An arginine on one strand of 50S ribosomal protein L9, from Anaerolineae, sat where the starting nanobody's CDR1 and CDR2 loops converged. Around it lay a surface rich in basic side chains, along with a serine at the end of a helix and a glycine just beyond.

The target sequence, possibly a single domain of the protein: MRGIRVTKESRKIDVVLVAARYTSKGDRVRVAKGYVRRGPIWGDLMLLPRKDLVERLKSGERIVVGEHAEVPGSFHTVAKVRLDEGRGGEKLVADGKDGVGDELGLPLY

The starting nanobody (VHH): QVQLVESGGGLVQPGGSLRLSCVASGFTDDDYPMNWFRQAPGKEREFVAGVDTDLDVTYYADSVKGRFTVSRDDAKNTVYLQMNSLKPEDTGVYYCKRKDYEIGIFLWGQGTQVTVSS

Predicted starting complex, target first:
Amino acid sequence: MRGIRVTKESRKIDVVLVAARYTSKGDRVRVAKGYVRRGPIWGDLMLLPRKDLVERLKSGERIVVGEHAEVPGSFHTVAKVRLDEGRGGEKLVADGKDGVGDELGLPLY
Amino acid sequence: QVQLVESGGGLVQPGGSLRLSCVASGFTDDDYPMNWFRQAPGKEREFVAGVDTDLDVTYYADSVKGRFTVSRDDAKNTVYLQMNSLKPEDTGVYYCKRKDYEIGIFLWGQGTQVTVSS
Repeated sequence: MRGIRVTKESRKIDVVLVAARYTSKGDRVRVAKGYVRRGPIWGDLMLLPRKDLVERLKSGERIVVGEHAEVPGSFHTVAKVRLDEGRGGEKLVADGKDGVGDELGLPLY
Repeated sequence: QVQLVESGGGLVQPGGSLRLSCVASGFTDDDYPMNWFRQAPGKEREFVAGVDTDLDVTYYADSVKGRFTVSRDDAKNTVYLQMNSLKPEDTGVYYCKRKDYEIGIFLWGQGTQVTVSS
């Protein structure tokens, strides 16, 4: 994906997450794998620690759970990612999901 | 030309209130999250509050929760920051921030000064 132009279909997306690892308790995302928009192009697949995801959301970046589309540089959005309030603080959640902790519905890696 | 213009800053006493506005103009189509940041002298810009009406969420820095409210009027392409119970540590230049999705770069307004002092 390095150097591939962001397409019209994906121009509202800043970060696409494709997989995640959770902490040993399973209640928090430890790190996710994804692609980050760098201006008109996508960066390489990279690791994004939980703290980075939270900071990006608060800085105004749009984060989605996504899958590669047929056209390079396009992604199918599976779900939009947000922060919700929970008993232990802020939770990373995907659209329509709810739980005690973080819940993105991502494949494990 | 795309533009973000903040207004509504001023001098207030501790415990007072201010309402900031940020008007976005020249953006051609899509709606992105709009955020407030602030910068005190000698410090880095810090996040204050943000709104994404597409997700129906608002976010706040811990230091302002319960005192500040961010809202958005999509018809006017304007974001507001209602600041209540102001403290001297809220002093700084307040900036709004939005992405220009055509070129993929975040844009900042010019800022509006908020001074909370006795």

Numbering runs sequentially along each chain and follows no antibody scheme, which makes that arginine the target's R62. Every structure and outcome here was computed, and none was measured in an assay. Each mutant was built on the best design so far, called the template, and compared with it.

## Mutant 1: D29Y

D29, in the nanobody's CDR1, had no steady contact with the target. Changing it to tyrosine was predicted to improve binding, and the mutant became the template.

Y29 made no steady contact either. Elsewhere, the nanobody's K97 gained a hydrogen bond to target S59, and its K99 no longer sat close to the like-charged target R37. Any benefit appeared to be indirect.

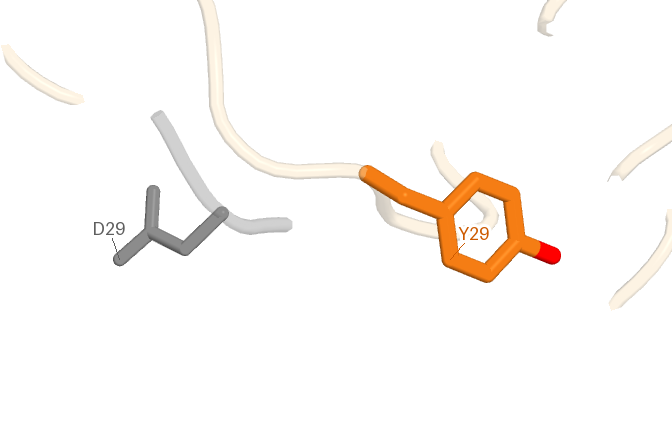
D29Y with the old binder laid onto the new pose, the old side chain gray and the new one orange; target residues, blue in these close-ups, are too distant to be drawn here. Dashes in these pictures mark polar contacts in a single prediction; a bond that most other predictions lack is treated as absent in the text.

## Mutant 2: Y101N/G104P/F106H

These mutations all fell in CDR3. Y101 packed against target R11 and K12 and made a backbone hydrogen bond to R37, G104 grazed R37 and G39, and F106 rested on G60 and E61.

The combination was predicted to be strongly deleterious, with no reliable binding pose. Losing large aromatic surfaces while stiffening the loop could have been responsible, but the individual effects could not be separated.

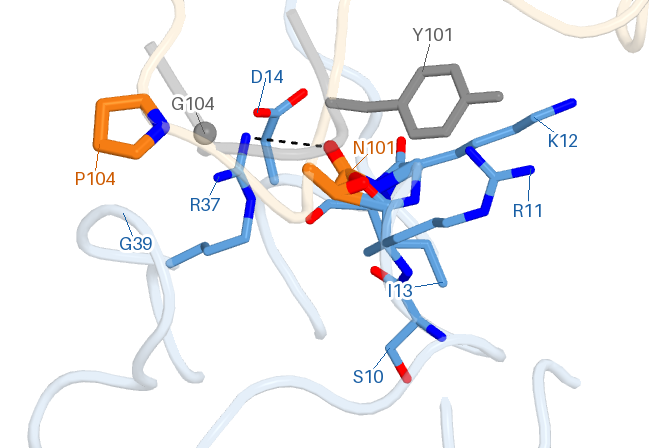
Y101N and G104P, with target residues including R11, K12, R37 and G39.

## Mutant 3: P33G

P33, in CDR1, lay against target G60 and R62. Glycine in its place was predicted to impair binding severely, and the complex could not be modelled with confidence. Proline offers both a nonpolar ring and a constrained backbone, and glycine probably gave up too much of each.

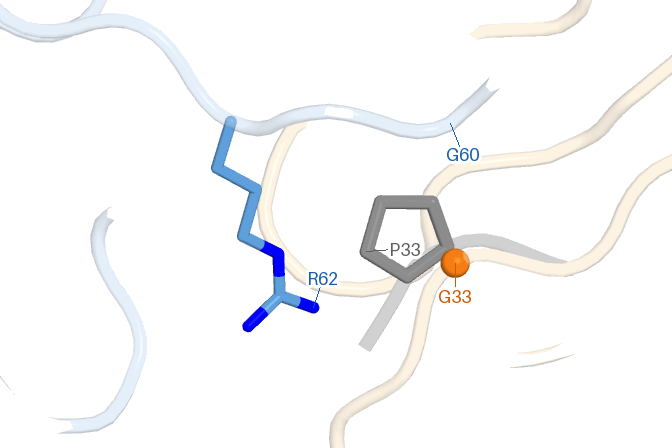
P33G beside target G60 and R62.

## Mutant 4: G104P

This mutant changed only G104, the CDR3 residue that brushed target R37 and G39. The predicted effect was strongly deleterious, and no dependable pose emerged. Proline allows far fewer backbone angles than glycine, so it may have forced a loop shape that this template could not accommodate.

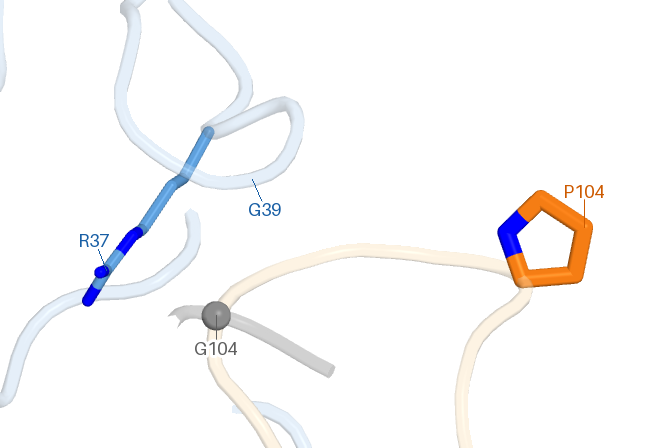
G104P laid onto the earlier design's pose, near target R37 and G39.

## Mutant 5: D52S

D52, in CDR2, formed a salt bridge with target R62. With serine there, predicted binding fell sharply and the nanobody had no well-defined placement. Serine can hydrogen bond, but it is shorter and uncharged, which suggested that the arginine needed a carboxylate partner.

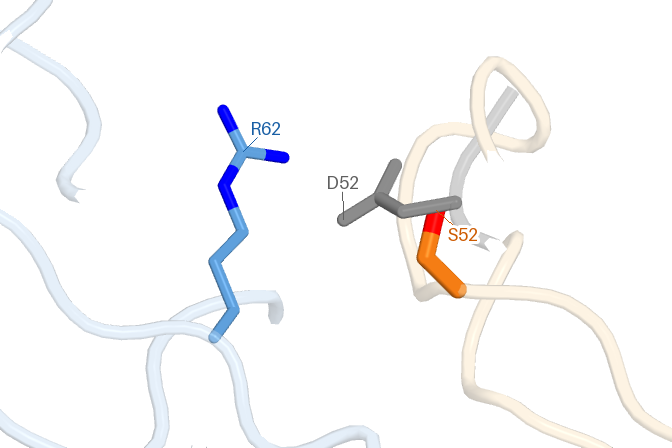
D52S next to target R62.

## Mutant 6: N35P/Y101F/G104P

N35, in CDR1, hydrogen bonded to the backbone of target S59. In CDR3, Y101 lay on target R11 and K12 with a backbone hydrogen bond to R37, while G104 only skimmed R37 and G39. Together, the mutations were predicted to be beneficial, and this became the new template.

P35 packed on target S59 and G60. F101 kept the backbone bond and lay against R11 and R37, and P104 settled on R38. Close packing on the small serine and glycine may have made up for the lost hydrogen bond, although no single mutation could be credited. G104P had been strongly deleterious alone, so its effect evidently depended on the accompanying changes.

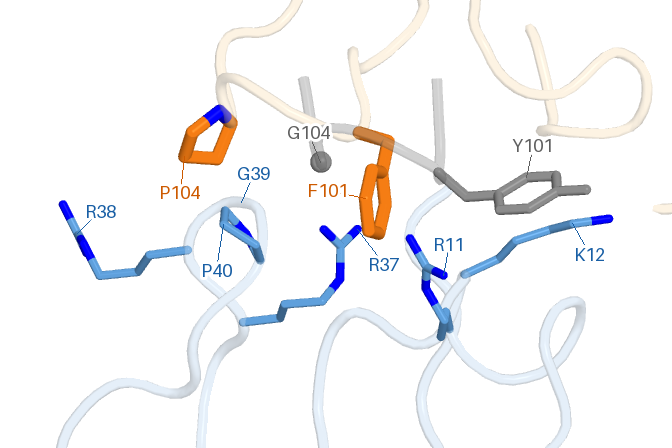
Y101F and G104P, with target R11, K12 and the stretch from R37 to P40.

## Mutant 7: Y59M

The nanobody's Y59, in CDR2, packed on target L83 and hydrogen bonded to its backbone. Methionine was predicted to impair binding, so the tyrosine stayed.

M59 still touched L83, but the hydrogen bond was gone, and the nanobody's D62 now sat near the like-charged target E85. A greasy side chain apparently did only part of tyrosine's job.

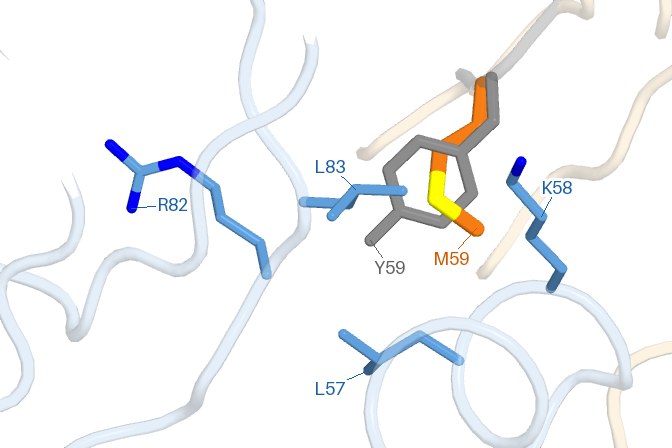
Y59M among target L57, K58, R82 and L83.

## Mutant 8: K97P

K97, at the base of CDR3, both packed on target S59 and hydrogen bonded to it. Proline here was predicted to be highly deleterious, leaving no credible pose. It has neither lysine's reach nor its amino group, and it may also have distorted the strand leading into the loop.

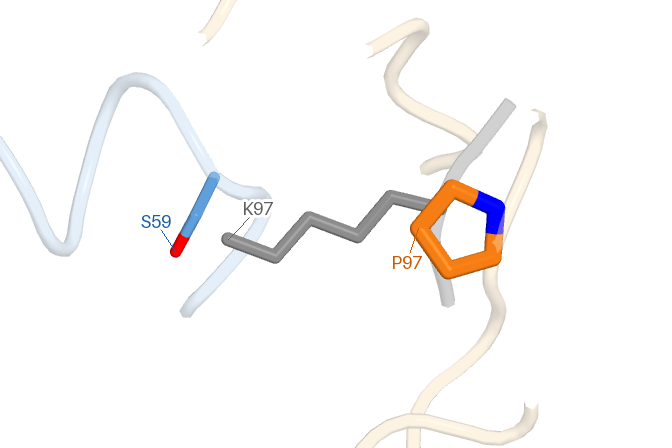
K97P near target S59.

## Mutant 9: L55I

L55, in CDR2, leaned on target K80. The swap to its isomer, isoleucine, was predicted to be deleterious.

I55 held no steady contact. CDR1 also rearranged, with Y32 leaving target D14 for R11 and R37. Isoleucine branches closer to the backbone than leucine does, which plausibly made it a poorer fit against the lysine.

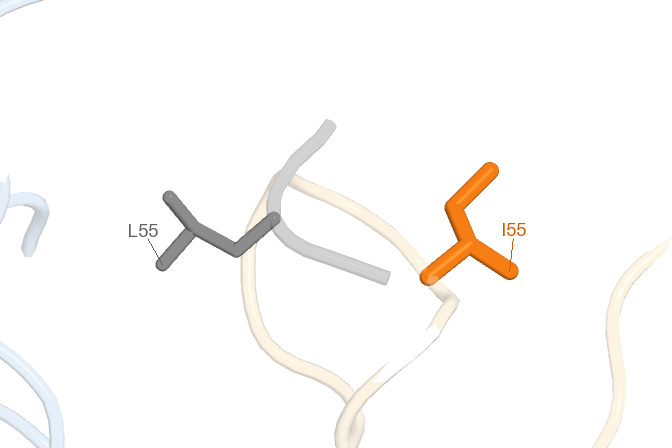
L55I with the old binder laid onto the new pose and no target residue near enough to be drawn.

## Mutant 10: K99H

K99, in CDR3, formed salt bridges with target D14 and E61 and packed on E61, although it also sat near the positive R37. Histidine was predicted to weaken binding greatly, and no trustworthy complex was obtained. Being shorter and mostly neutral, it probably could not serve this acidic spot on an otherwise basic surface.

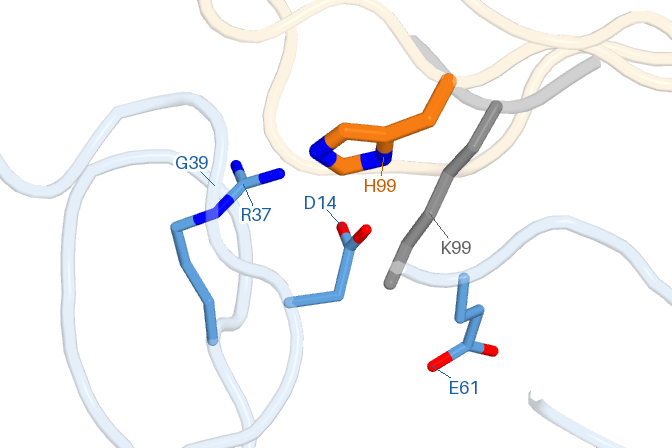
K99H with target D14, R37, G39 and E61.

## Mutant 11: D52N/D54T/K99T

In CDR2, D52 paired with target R62 and D54 with K80, while K99 in CDR3 bridged to D14 and E61. Making them all neutral was predicted to be strongly deleterious, and the pose became uncertain. The result agreed with the single mutations at 52 and 99, but said little about D54 itself.

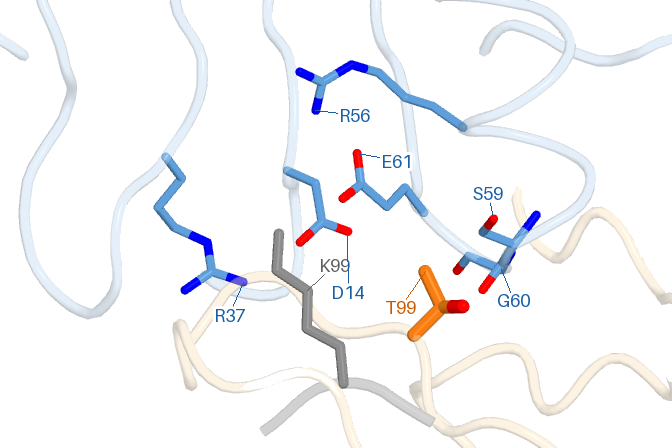
K99T laid onto the earlier design's pose, with target residues including D14, R37 and E61.

## Mutant 12: F101Y

F101 packed on target R11 and R37, with a backbone hydrogen bond to R37. Restoring the original tyrosine was predicted to be neutral, and the template kept phenylalanine.

Y101 retained those contacts, touched K12 and added a hydrogen bond to R62, while the nanobody's P104 lost its packing on R38. Either ring seemed to suit the flanking arginines, so Y101F was unlikely to explain the gain in mutant 6.

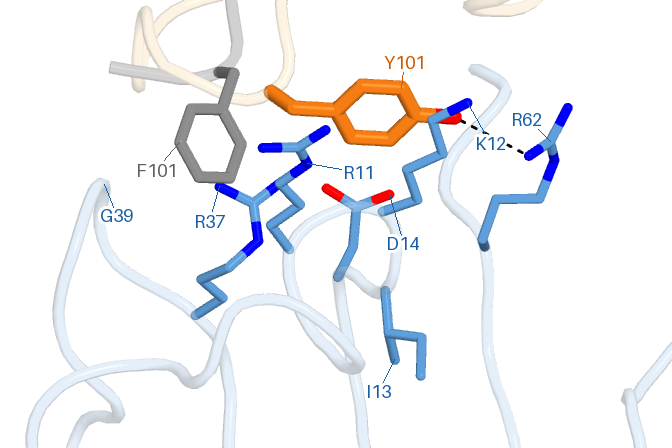
F101Y with target residues including R11, K12, R37 and R62.

## Mutant 13: P35S/D54R/Y59M

P35 in CDR1 sat on target S59 and G60. In CDR2, D54 formed a salt bridge with target K80, and Y59 held L83 through packing and a hydrogen bond. Binding was predicted to be much worse for this mutant.

S35 hydrogen bonded to the backbone of target K58, and M59 packed on L57 and L83. R54 lay against target K12 and R62, placing positive charge beside positive charge. That repulsion may have contributed, but Y59M was already deleterious alone and the proline's packing was lost too.

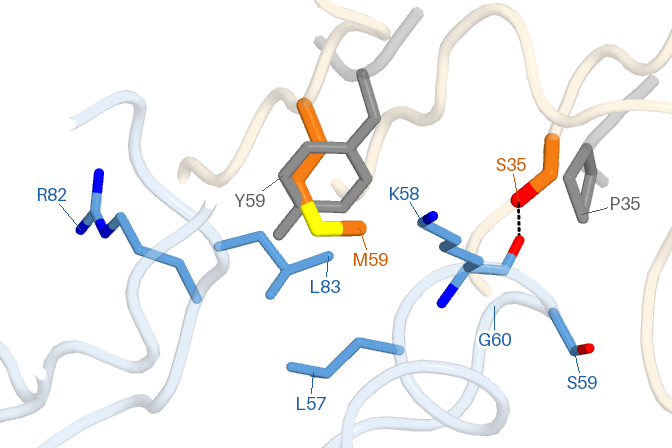
Y59M and P35S, with target L57 through G60, R82 and L83.

## Mutant 14: P35D

Here P35, which packed on target S59 and G60, became aspartate. A large loss of binding was predicted, with no convincing pose. The likely costs were losing the ring and burying a charge against an uncharged stretch of the target.

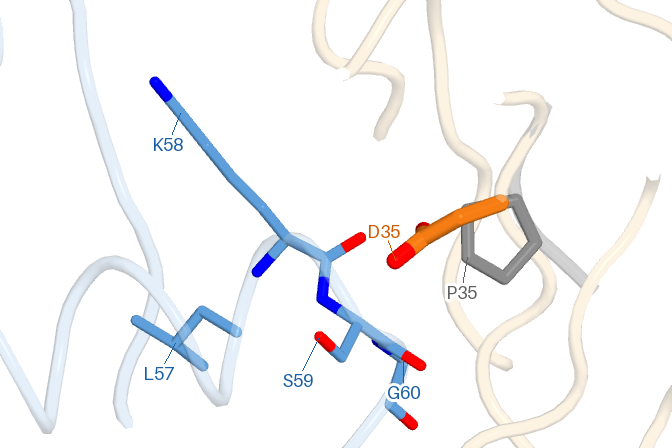
P35D laid onto the earlier design's pose, beside target L57 through G60.

## Mutant 15: I105E

I105, in CDR3, made no lasting contact with the target. Glutamate was predicted to be beneficial, and the mutation was carried into the template.

E105 did not engage the target either, although the nanobody's Y29 gained packing on target R11. Extra negative charge may have suited this basic surface at a distance, but the contacts offered no clear explanation.

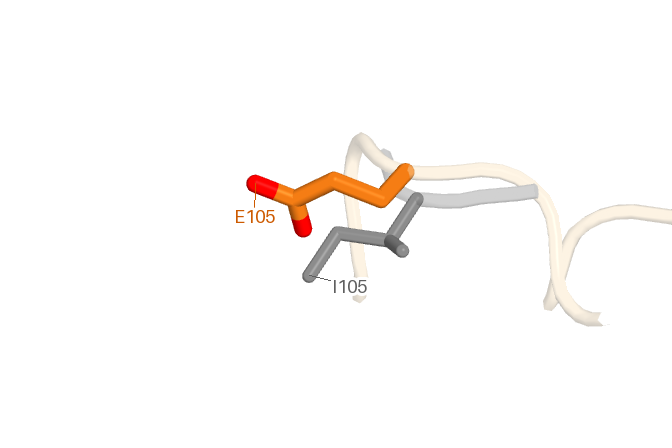
I105E, with no target residue close enough to be drawn.

## Mutant 16: P35N

This mutation returned P35, still resting on target S59 and G60, to the original asparagine. It was predicted to impair binding drastically, and the pose was no longer reliable.

Asparagine had been tolerated alongside G104, yet both here and in mutant 4 it fared badly alongside P104. The proline at 104 may therefore have depended on the one at 35.

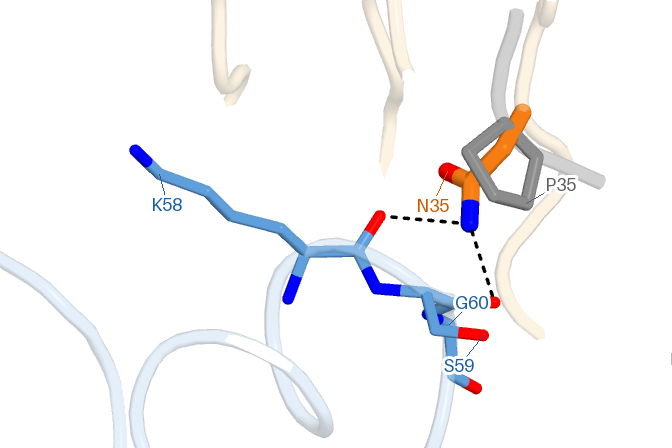
P35N near target K58, S59 and G60.

## Mutant 17: D31E/F101L/P104M

D31, in CDR1, made a salt bridge with target K12 and a backbone hydrogen bond to R62. In CDR3, F101 packed among target V6, R11, R37 and P40 and bonded to R37 through the backbone, while P104 lay on R38 and G39. The set was predicted to be strongly deleterious.

The pose shifted, and E31 only grazed K12 and R62. L101 moved to R11 and K12, while M104 took over the phenylalanine's former contacts. Filling that spot with another hydrophobic residue apparently could not offset the wider rearrangement, though no one mutation could be blamed.

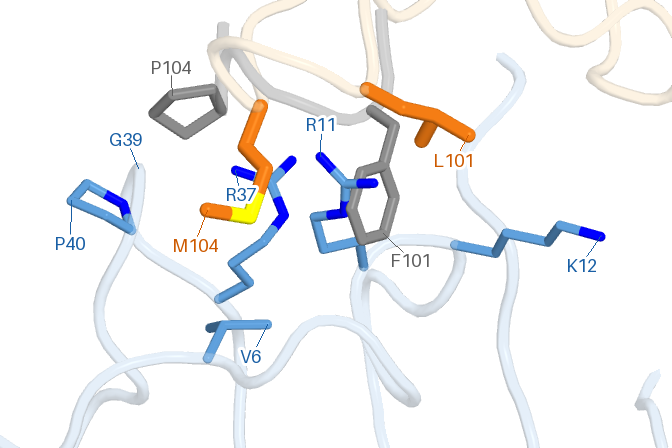
F101L and P104M with the old binder laid onto the new pose, among target V6, R11, K12, R37, G39 and P40.

## Mutant 18: Y29V

In this template, CDR1's Y29 packed on target R11 and hydrogen bonded to it. Valine was predicted to reduce binding steeply and gave no secure pose. It lacks tyrosine's ring, reach and hydroxyl, so it probably could not maintain the contact that had formed as the interface changed.

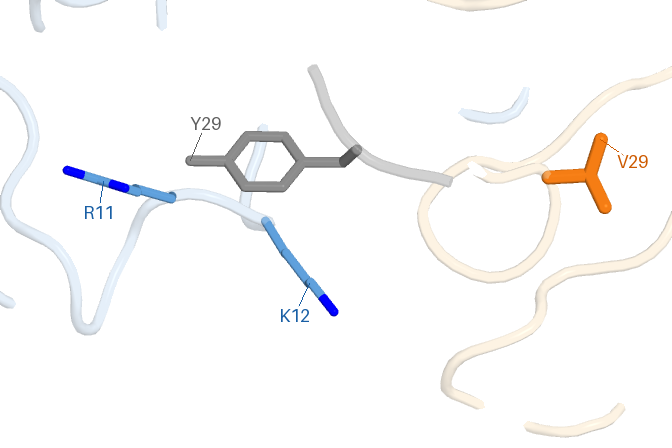
Y29V laid onto the earlier design's pose, near target R11 and K12.

## What the predictions favor

The best design was mutant 15, carrying D29Y/N35P/Y101F/G104P/I105E. It had a confidently modelled interface and was predicted to bind far better than the starting nanobody.

Its sequence: QVQLVESGGGLVQPGGSLRLSCVASGFTYDDYPMPWFRQAPGKEREFVAGVDTDLDVTYYADSVKGRFTVSRDDAKNTVYLQMNSLKPEDTGVYYCKRKDFEIPEFLWGQGTQVTVSS

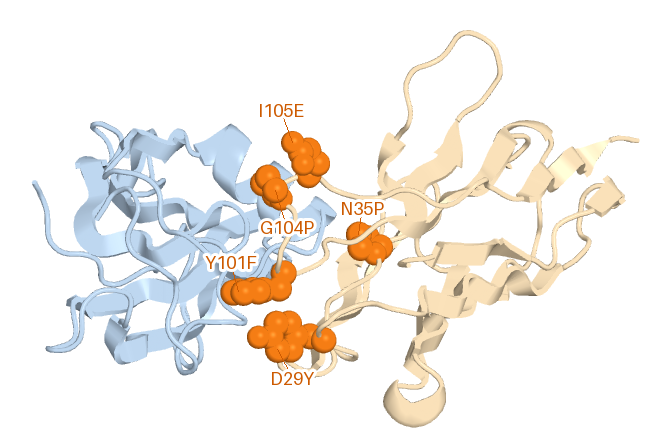
The whole final complex, with the target pale blue, the binder pale orange and side chains that differ from the start as orange spheres.

The predictions favored matched charges at the heart of the site: a binder aspartate at 52 for target R62, and lysine at 99 for target D14 and E61. Around target S59 and G60, they favored compact prolines at binder positions 33 and 35, with K97 supplying a hydrogen bond to the serine.

Aromatic rings suited the target's R11 and R37, with tyrosine at binder position 29 and either phenylalanine or tyrosine at 101. Leucine at 55 fitted target K80, and tyrosine at 59 gave target L83 both packing and a backbone hydrogen bond. Glutamate at 105 was preferred without any steady contact.

The changes to avoid were neutralizing D52 or K99, stripping the side chain from P33, putting proline at 97 and, less certainly, adding positive charge near target K12 and R62. Proline at 104 was favored only in the company of proline at 35.